Substitutions in a minibinder against bacterial ribonuclease H

The target is a bacterial ribonuclease H, an enzyme that cuts the RNA strand of RNA–DNA hybrids. Our site is mostly helical, mixing acidic, basic and hydrophobic side chains, with loops alongside.

The target sequence is: MSQNNNSKKLFLSTDGGARGNPGPAALGFVITDESGSVLVERGRYLGETTNNVAEYSALIDGLATALELGATDMVIKMDSELIVKQMSGEYKIKQPHLQELAKEVRVLLSQFTTYKFEHVLREFNKAADAQVNIAIDEALGK

We start from this 65-residue minibinder: RPSIRELLRIFREQGLSASYAEFIASMPPEDQRRAIALQRSGRPQEAQAVFTRNLRALLERRLAQ

This is the structural model for those sequences.
């Protein structure tokens, strides 16, 4: 087995959500390494927007952060089956503003040697969801 | 120096976007060949550095316009 010390595999879990659709919204993500150690937990308030914009924004911020960490190989976990299927090309993206966000995601994906999207149940995406809620609560003074 | 994440956020705030096709068209052909060669020789982090340097350059040029 050849060892490639020039590669780095990281795991990105993302979530985005709004309270109302549209409503106060945020992105959240968590990046872990192969041992399961948490490298980054982050949320960001987005203002008033939709769930889908928040979900795509989490992908963009998460992937860009993984690049900063030097990841070459990514596993991306989301509880949104819709977005996973949109990224595979199985589903079309009809809304122009979401098409623009998807273009940014694809540019970021092109920076990695490998990537794989995995749909996960909501129960297994709690850490990313928590970052969404923390960001909204902080923005609303709660 | 702002990160690619920060540059992309500024890009969006100004109503700009970058596509994969635009990114590839902006890369010098020699950088494309070098990145491919690095990947084939088992040097993916070095290949990534070539890609990300070019992505940063594209974003910075677009923002300067």
């Amino acid at each position: 087995m050849s060892q490639n010390n020039n590669s780095k595999k990281l795991f990105l879990s993302t979530d985005g959500g709004a309270r109302g659709n549209p409503g106060p919204a945020a992105l959240g993500f968590v990046i872990t390494d192969e041992s399961g150690s948490v490298l980054v937990e982050r949320g960001r308030y987005l203002g008033e927007t939709t769930n889908n914009v928040a979900e795509y924004s989490a992908l963009i911020d998460g992937l860009a952060t993984a690049l900063e960490l030097g990841a070459t190989d990514m596993v991306i976990k989301m509880d949104s089956e819709l977005i996973v299927k949109q990224m595979s090309g199985e589903y079309k993206i009809k809304q122009p503003h979401l098409q623009e966000l998807a273009k940014e995601v694809r540019v970021l994906l092109s920076q990695f040697t490998t990537y794989k999207f995995e749909h996960v149940l909501r129960e297994f995406n709690k850490a990313a969801d928590a970052q969404v809620n923390i960001a909204i609560d902080e923005a609303l003074g709660k | 120096r702002p990160s690619i994440r920060e540059l992309l956020r500024i890009f969006r705030e100004q109503g700009l976007s970058a596509s994969y096709a635009e990114f590839i068209a902006s890369m010098p052909p020699e950088d494309q060949r070098r990145a491919i060669a690095l990947q084939r020789s088992g040097r993916p982090q070095e290949a990534q550095a070539v890609f990300t340097r070019n992505l940063r350059a594209l974003l910075e040029r677009r923002l300067a316009q």

Every structure and binding effect here is computed, and none is measured. Each round alters the binder and compares it with the reference, the best design so far.

Round 1. We begin in binder helix 4 with Gln45Tyr and Glu46Tyr. Gln45 hydrogen-bonds to target Asn6 and the Gly70 backbone, while Glu46 only grazes Asn6. The variant ranks far lower, and the model cannot place it confidently. Two large rings may crowd these target loops, though we cannot separate their effects.

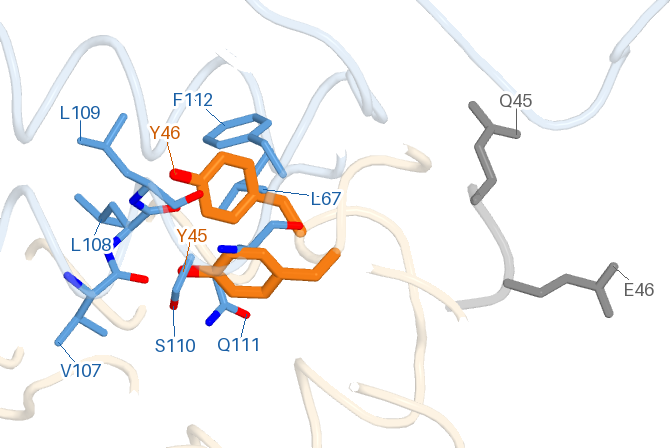
Gln45Tyr and Glu46Tyr on the reference pose near target Leu67 and Gln111, with old side chains gray, new ones orange and target residues blue. Each close-up shows one of several predicted models, with close polar atoms joined by dashes; the text counts only contacts that most of the models share.

Round 2. Next come Ser17Tyr and Leu55Thr. Ser17, in a loop, hydrogen-bonds to target Glu100, and Leu55, in helix 4, rests against target Val107 and Gln111. By the model, this design is much less likely to bind. No reliable arrangement emerges, perhaps because it loses the serine's bond, the leucine's hydrophobic cover, or both.

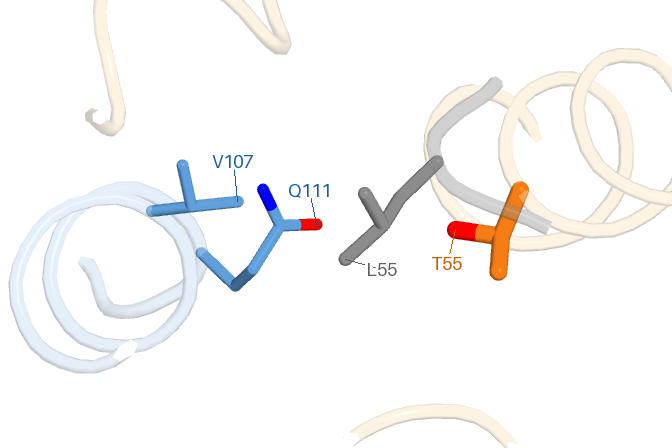
Leu55Thr on the reference pose, with target Val107 and Gln111.

Round 3. Tyr20Val replaces a helix 2 ring that lies against target Ser110. It scores far below the reference, with its placement uncertain. In this version of the binder, a shorter side chain may give too little support.

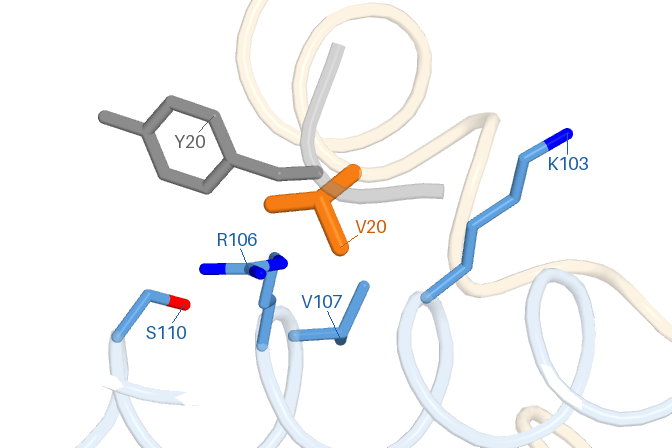
Tyr20Val on the reference pose, near target Arg106, Val107 and Ser110.

Round 4. Ser19Val alters a loop residue that just brushes target Val107. The modelled interaction gets much weaker, and no dependable complex results. So light a contact explains little; branched valine might disturb the turn into helix 2.

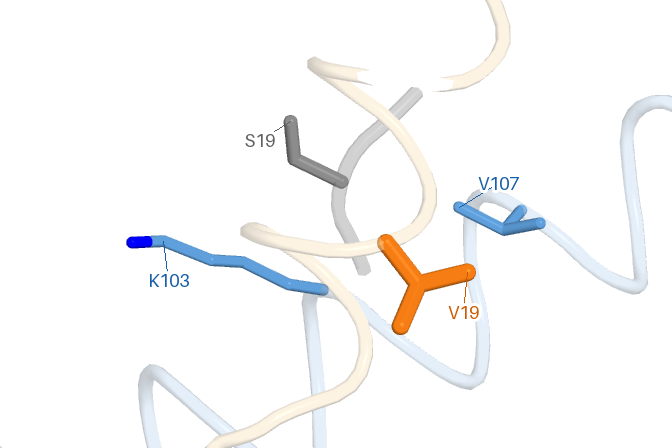
Ser19Val on the reference pose, beside target Lys103 and Val107.

Round 5. Phe23Val shrinks a helix 2 residue in faint contact with target Ser110 and Gln111. It ranks far lower. Valine now meets target Val107, and the hydrogen bond to target Glu68 passes from binder Ser3 to the Ile4 backbone. These contacts don't explain the drop, but the ring may support the binder's own fold.

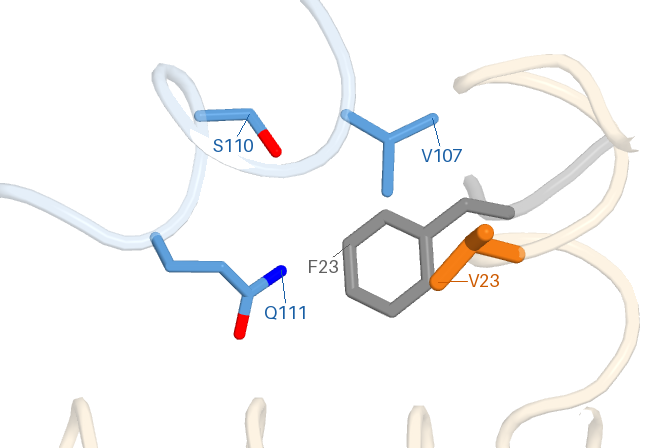
Phe23Val with target Val107, Ser110 and Gln111.

Round 6. Gln48Glu and Phe51Ile both sit in helix 4. Gln48 hydrogen-bonds to the target backbone at Ala71 and Gln111, while Phe51 skims target Ser110 and Gln111. The pair is predicted to diminish binding greatly, leaving no trustworthy pose. Charged glutamate cannot donate hydrogen bonds as glutamine does, a plausible cause, although losing the ring may also count.

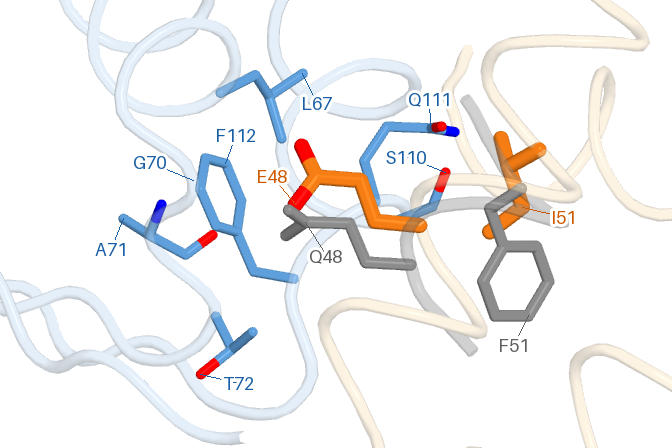
Gln48Glu and Phe51Ile on the reference pose, near target Leu67, Ala71 and Gln111.

Round 7. Arg12Phe takes us to helix 1, where the arginine forms a salt bridge with target Glu104. The variant scores far below the reference and cannot be positioned with confidence. An uncharged ring is probably a poor partner for that carboxylate.

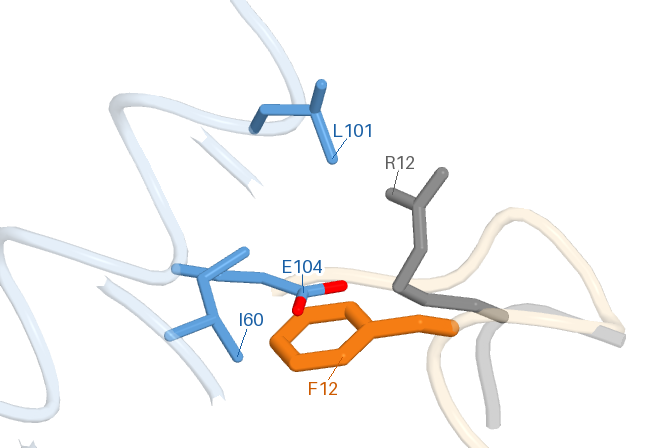
Arg12Phe on the reference pose, with target Ile60, Leu101 and Glu104.

Round 8. Ser3His changes a loop residue just before helix 1 that hydrogen-bonds to target Glu68. Binding becomes much less likely, by the model, and the geometry is unresolved. The bulkier histidine may not fit where serine does.

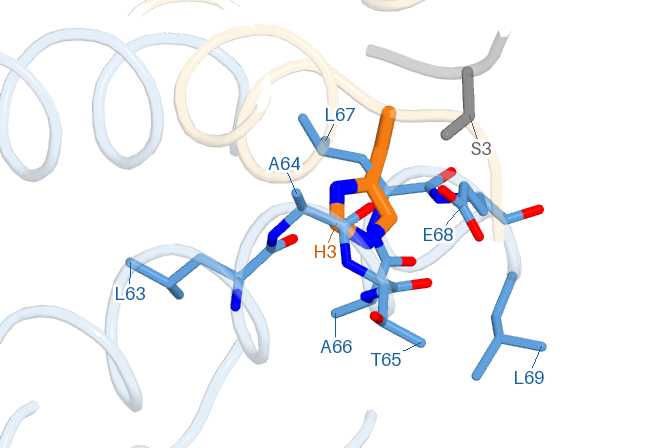
Ser3His on the reference pose, near target Ala64 and Glu68.

Round 9. Now consider Arg5Asn with Leu55Ser. Arg5, in helix 1, touches target Asp61 and Ala64 and pairs with Glu68, but also lies near the target's positive Arg42. Leu55 covers target Val107 and Gln111. This design ranks far lower, without a credible pose. Putting a polar residue at 55 is one suspect, though asparagine could also destabilize helix 1.

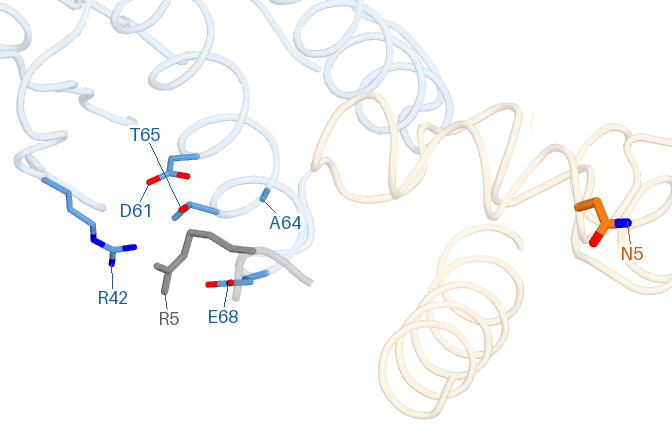
Arg5Asn on the reference pose, among target Arg42, Asp61 and Glu68.

Round 10. Glu46Ser and Leu55His alter the light contact with target Asn6 and the packing against target Val107 and Gln111. The modelled interaction gets far weaker, and its arrangement is uncertain. Three polar replacements of Leu55 have now fared badly, suggesting a need for hydrophobicity, but each comes with another substitution.

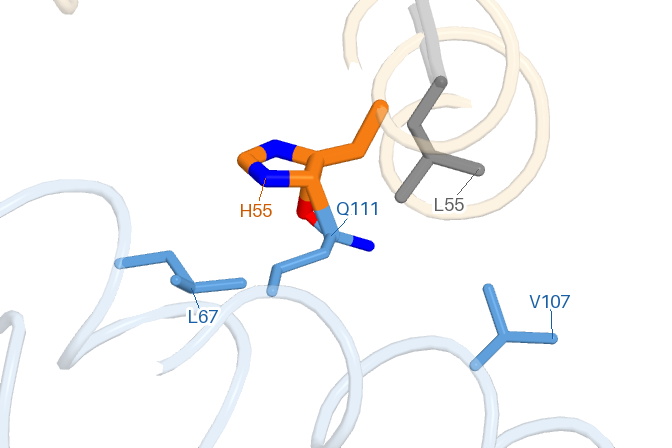
Leu55His with target Leu67, Val107 and Gln111.

Round 11. Leu8Asn comes with Ala18Gly. Leu8, in helix 1, leans on target Leu108, and the loop residue Ala18 lightly touches target Lys103, Glu104 and Val107. The pair scores far below the reference, with no convincing placement. Asparagine may spoil a hydrophobic contact, and glycine may loosen the loop.

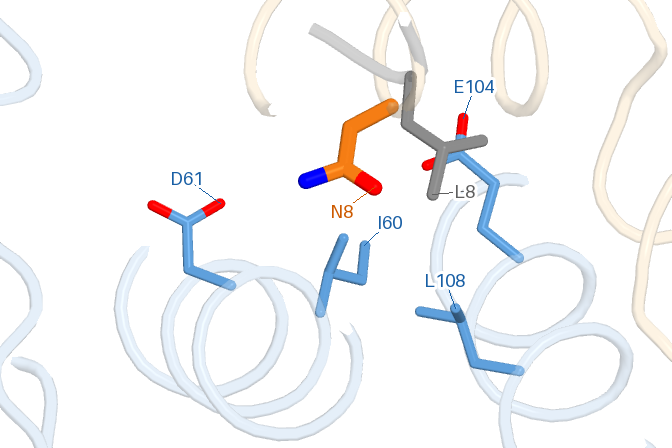
Leu8Asn on the reference pose, near target Ile60, Glu104 and Leu108.

Round 12. Arg5Ala removes both the salt bridge to target Glu68 and the positive charge beside target Arg42. It is predicted to boost binding and becomes the reference. Alanine sits lightly against target Asp61 and Ala64. Target Glu68 loses its bond to binder Ser3 but gains the Ile4 backbone and a salt bridge from Arg56, while binder Phe23 settles against target Gln111. Relief of charge repulsion, with a residue that favors helices, probably outweighs the lost contacts.

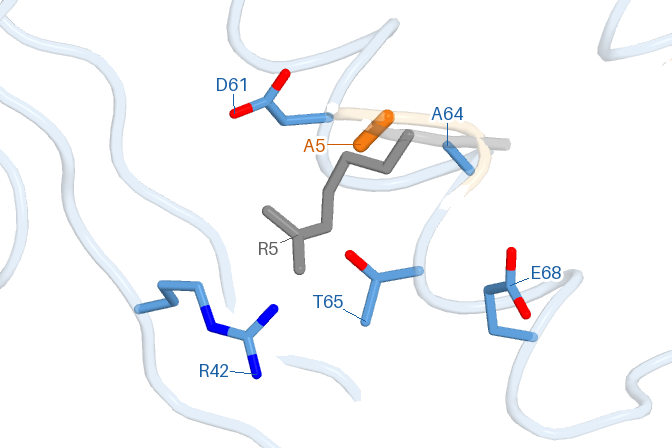
Arg5Ala with target Arg42, Asp61, Ala64 and Glu68.

Round 13. Tyr20Val returns, now with Ile36Lys in helix 3. Tyr20 contacts target Ser110, and Ile36 has no steady target partner. The design ranks higher, and both substitutions carry forward. Val20 nestles against target Arg106, Val107 and Ser110, binder Leu8 gains target Glu104, and Lys36 makes no lasting contact. Since the same valine fares badly in round 3, its effect seems to depend on Ala5, Lys36 or both.

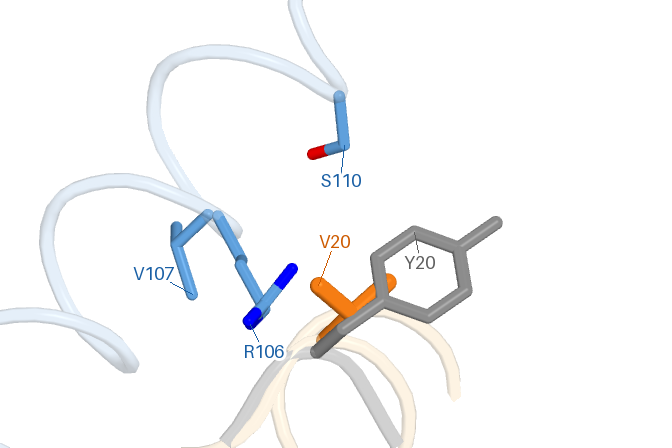
Tyr20Val with target Arg106, Val107 and Ser110.

Round 14. Leu8Phe and Arg12Glu both alter helix 1. Leu8 lies against target Glu104 and Leu108, while Arg12 touches target Leu101 and pairs with Glu104. By the model, the variant is far less likely to bind, and no clear pose appears. Glutamate would be expected to repel Glu104, and phenylalanine may be too large.

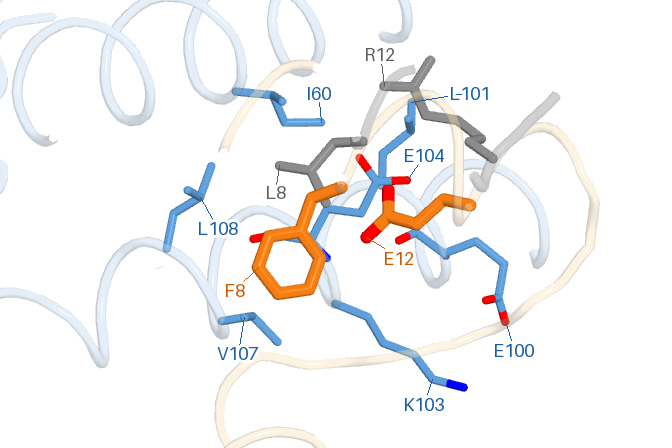
Leu8Phe and Arg12Glu on the reference pose, near target Leu101, Glu104 and Leu108.

Round 15. Ala18Ile and Phe51Lys replace residues that hardly reach the target, Ala18 near its Lys103 and Val107, and Phe51 near its Gln111. The modelled interaction gets stronger, giving a new reference. Ile18 presses against target Val107, while Lys51 hydrogen-bonds to the target's Ser110 backbone and lies along Gln111. Binder Gln39, Arg43 and Thr52 also gain contacts with target Thr113, Asn6 and Gln111, respectively. Added hydrophobic packing and new hydrogen bonds may both contribute.

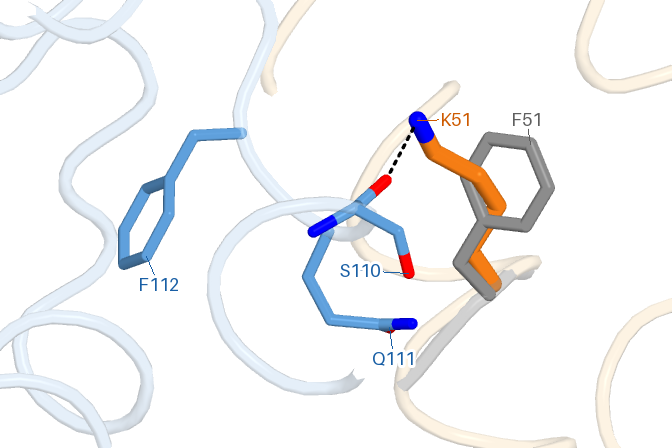
Phe51Lys with target Ser110, Gln111 and Phe112.

Round 16. Ser19Gly removes the loop side chain that grazes target Val107. It ranks about level, so the reference stays. Glycine remains in marginal contact with target Lys103 and Val107, and binder Ile18 loses its packing against Val107. Taken with round 4, this suggests that small size matters more here than the hydroxyl.

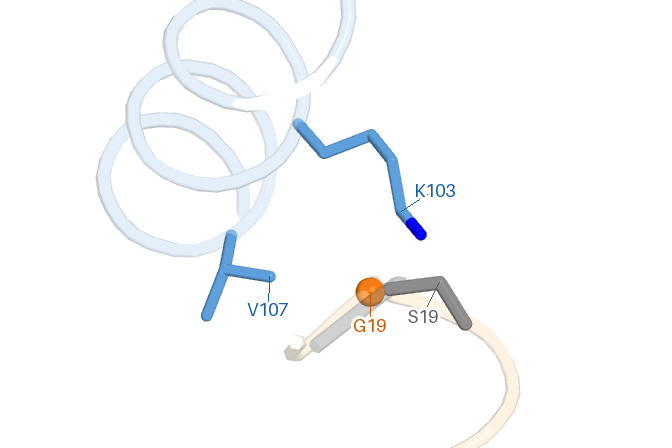
Ser19Gly with target Lys103 and Val107.

Round 17. Ile18Trp is paired with Pro44Asn. Ile18 contacts target Val107, and Pro44, at the start of helix 4, rests on target Asn6, Ser7 and Thr72. The variant scores below the reference. Trp18 still reaches Val107, and Asn44 hydrogen-bonds to Ser7 and the Asn6 backbone, but binder Leu8, Gln39 and Arg43 lose contacts with target Glu104, Thr113 and Asn6. The large tryptophan may shift the binder, though neither substitution is tested alone.

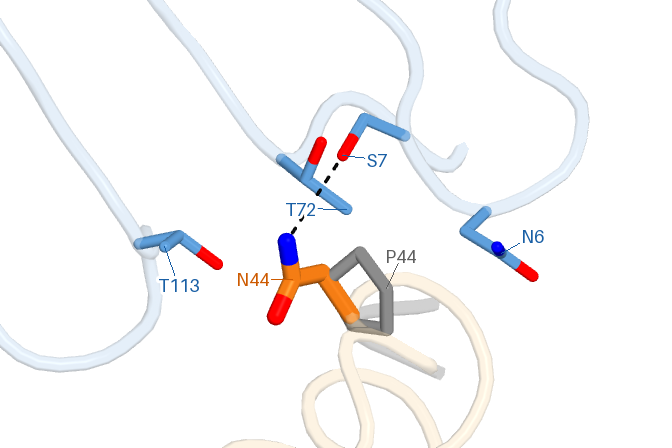
Pro44Asn with target Asn6, Ser7, Thr72 and Thr113.

Round 18. Pro44Ser changes only that proline against target Asn6, Ser7 and Thr72. Predicted binding is essentially unchanged, and the reference keeps proline. Serine retains the Thr72 contact and hydrogen-bonds to target Thr113 and the Asn6 backbone, apparently an even trade for the rigid ring.

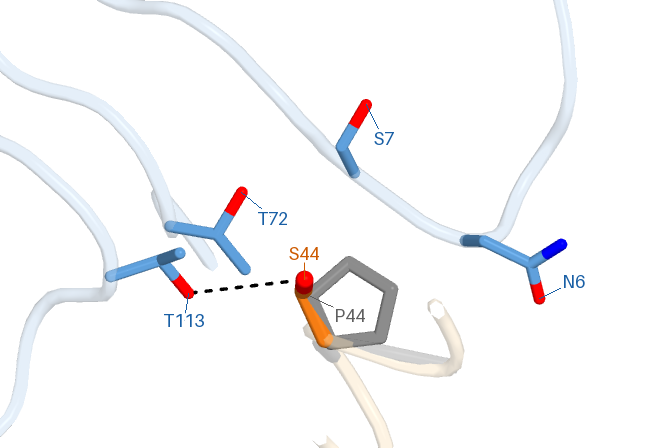
Pro44Ser with target Asn6, Ser7, Thr72 and Thr113.

The best design overall comes from round 15 and carries Arg5Ala, Ala18Ile, Tyr20Val, Ile36Lys and Phe51Lys. It ranks far above the start, with a confidently predicted interface.

Its sequence is: RPSIAELLRIFREQGLSISVAEFIASMPPEDQRRAKALQRSGRPQEAQAVKTRNLRALLERRLAQ

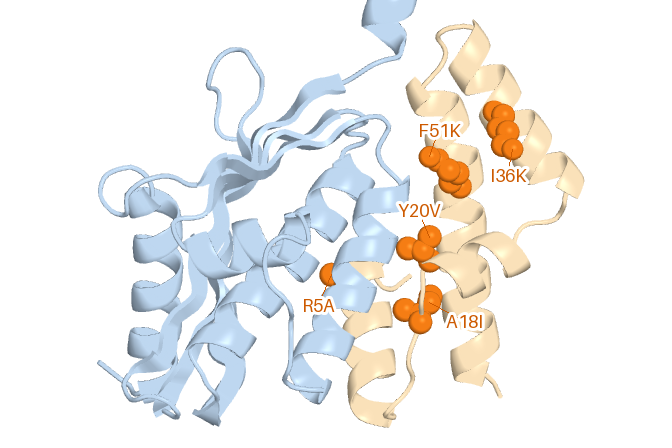
The whole final complex, with the target pale blue, the binder pale orange and side chains that differ from the start as orange spheres.

So what does this target want? Along binder helix 1, the predictions favor small, neutral alanine at 5, leucine at 8 against target Leu108, and positive arginine at 12 opposite target Glu104. Around target Val107 they favor medium-sized hydrophobic side chains, namely binder Ile18, Val20 and Leu55, though Val20 succeeds only alongside Ala5 and Lys36. For the target's exposed backbone they favor hydrogen-bond donors on helix 4: Gln45, Gln48 and Lys51. They also favor keeping binder Phe23 and small loop residues at 3, 17 and 19, while 44 accepts proline or serine.

The predictions argue against placing like charges beside target Arg42 or Glu104, making binder positions 8 or 55 polar, and swapping hydrogen-bonding side chains for bulky rings. Much of this evidence comes from paired substitutions, so those preferences are less certain than the ones tested singly.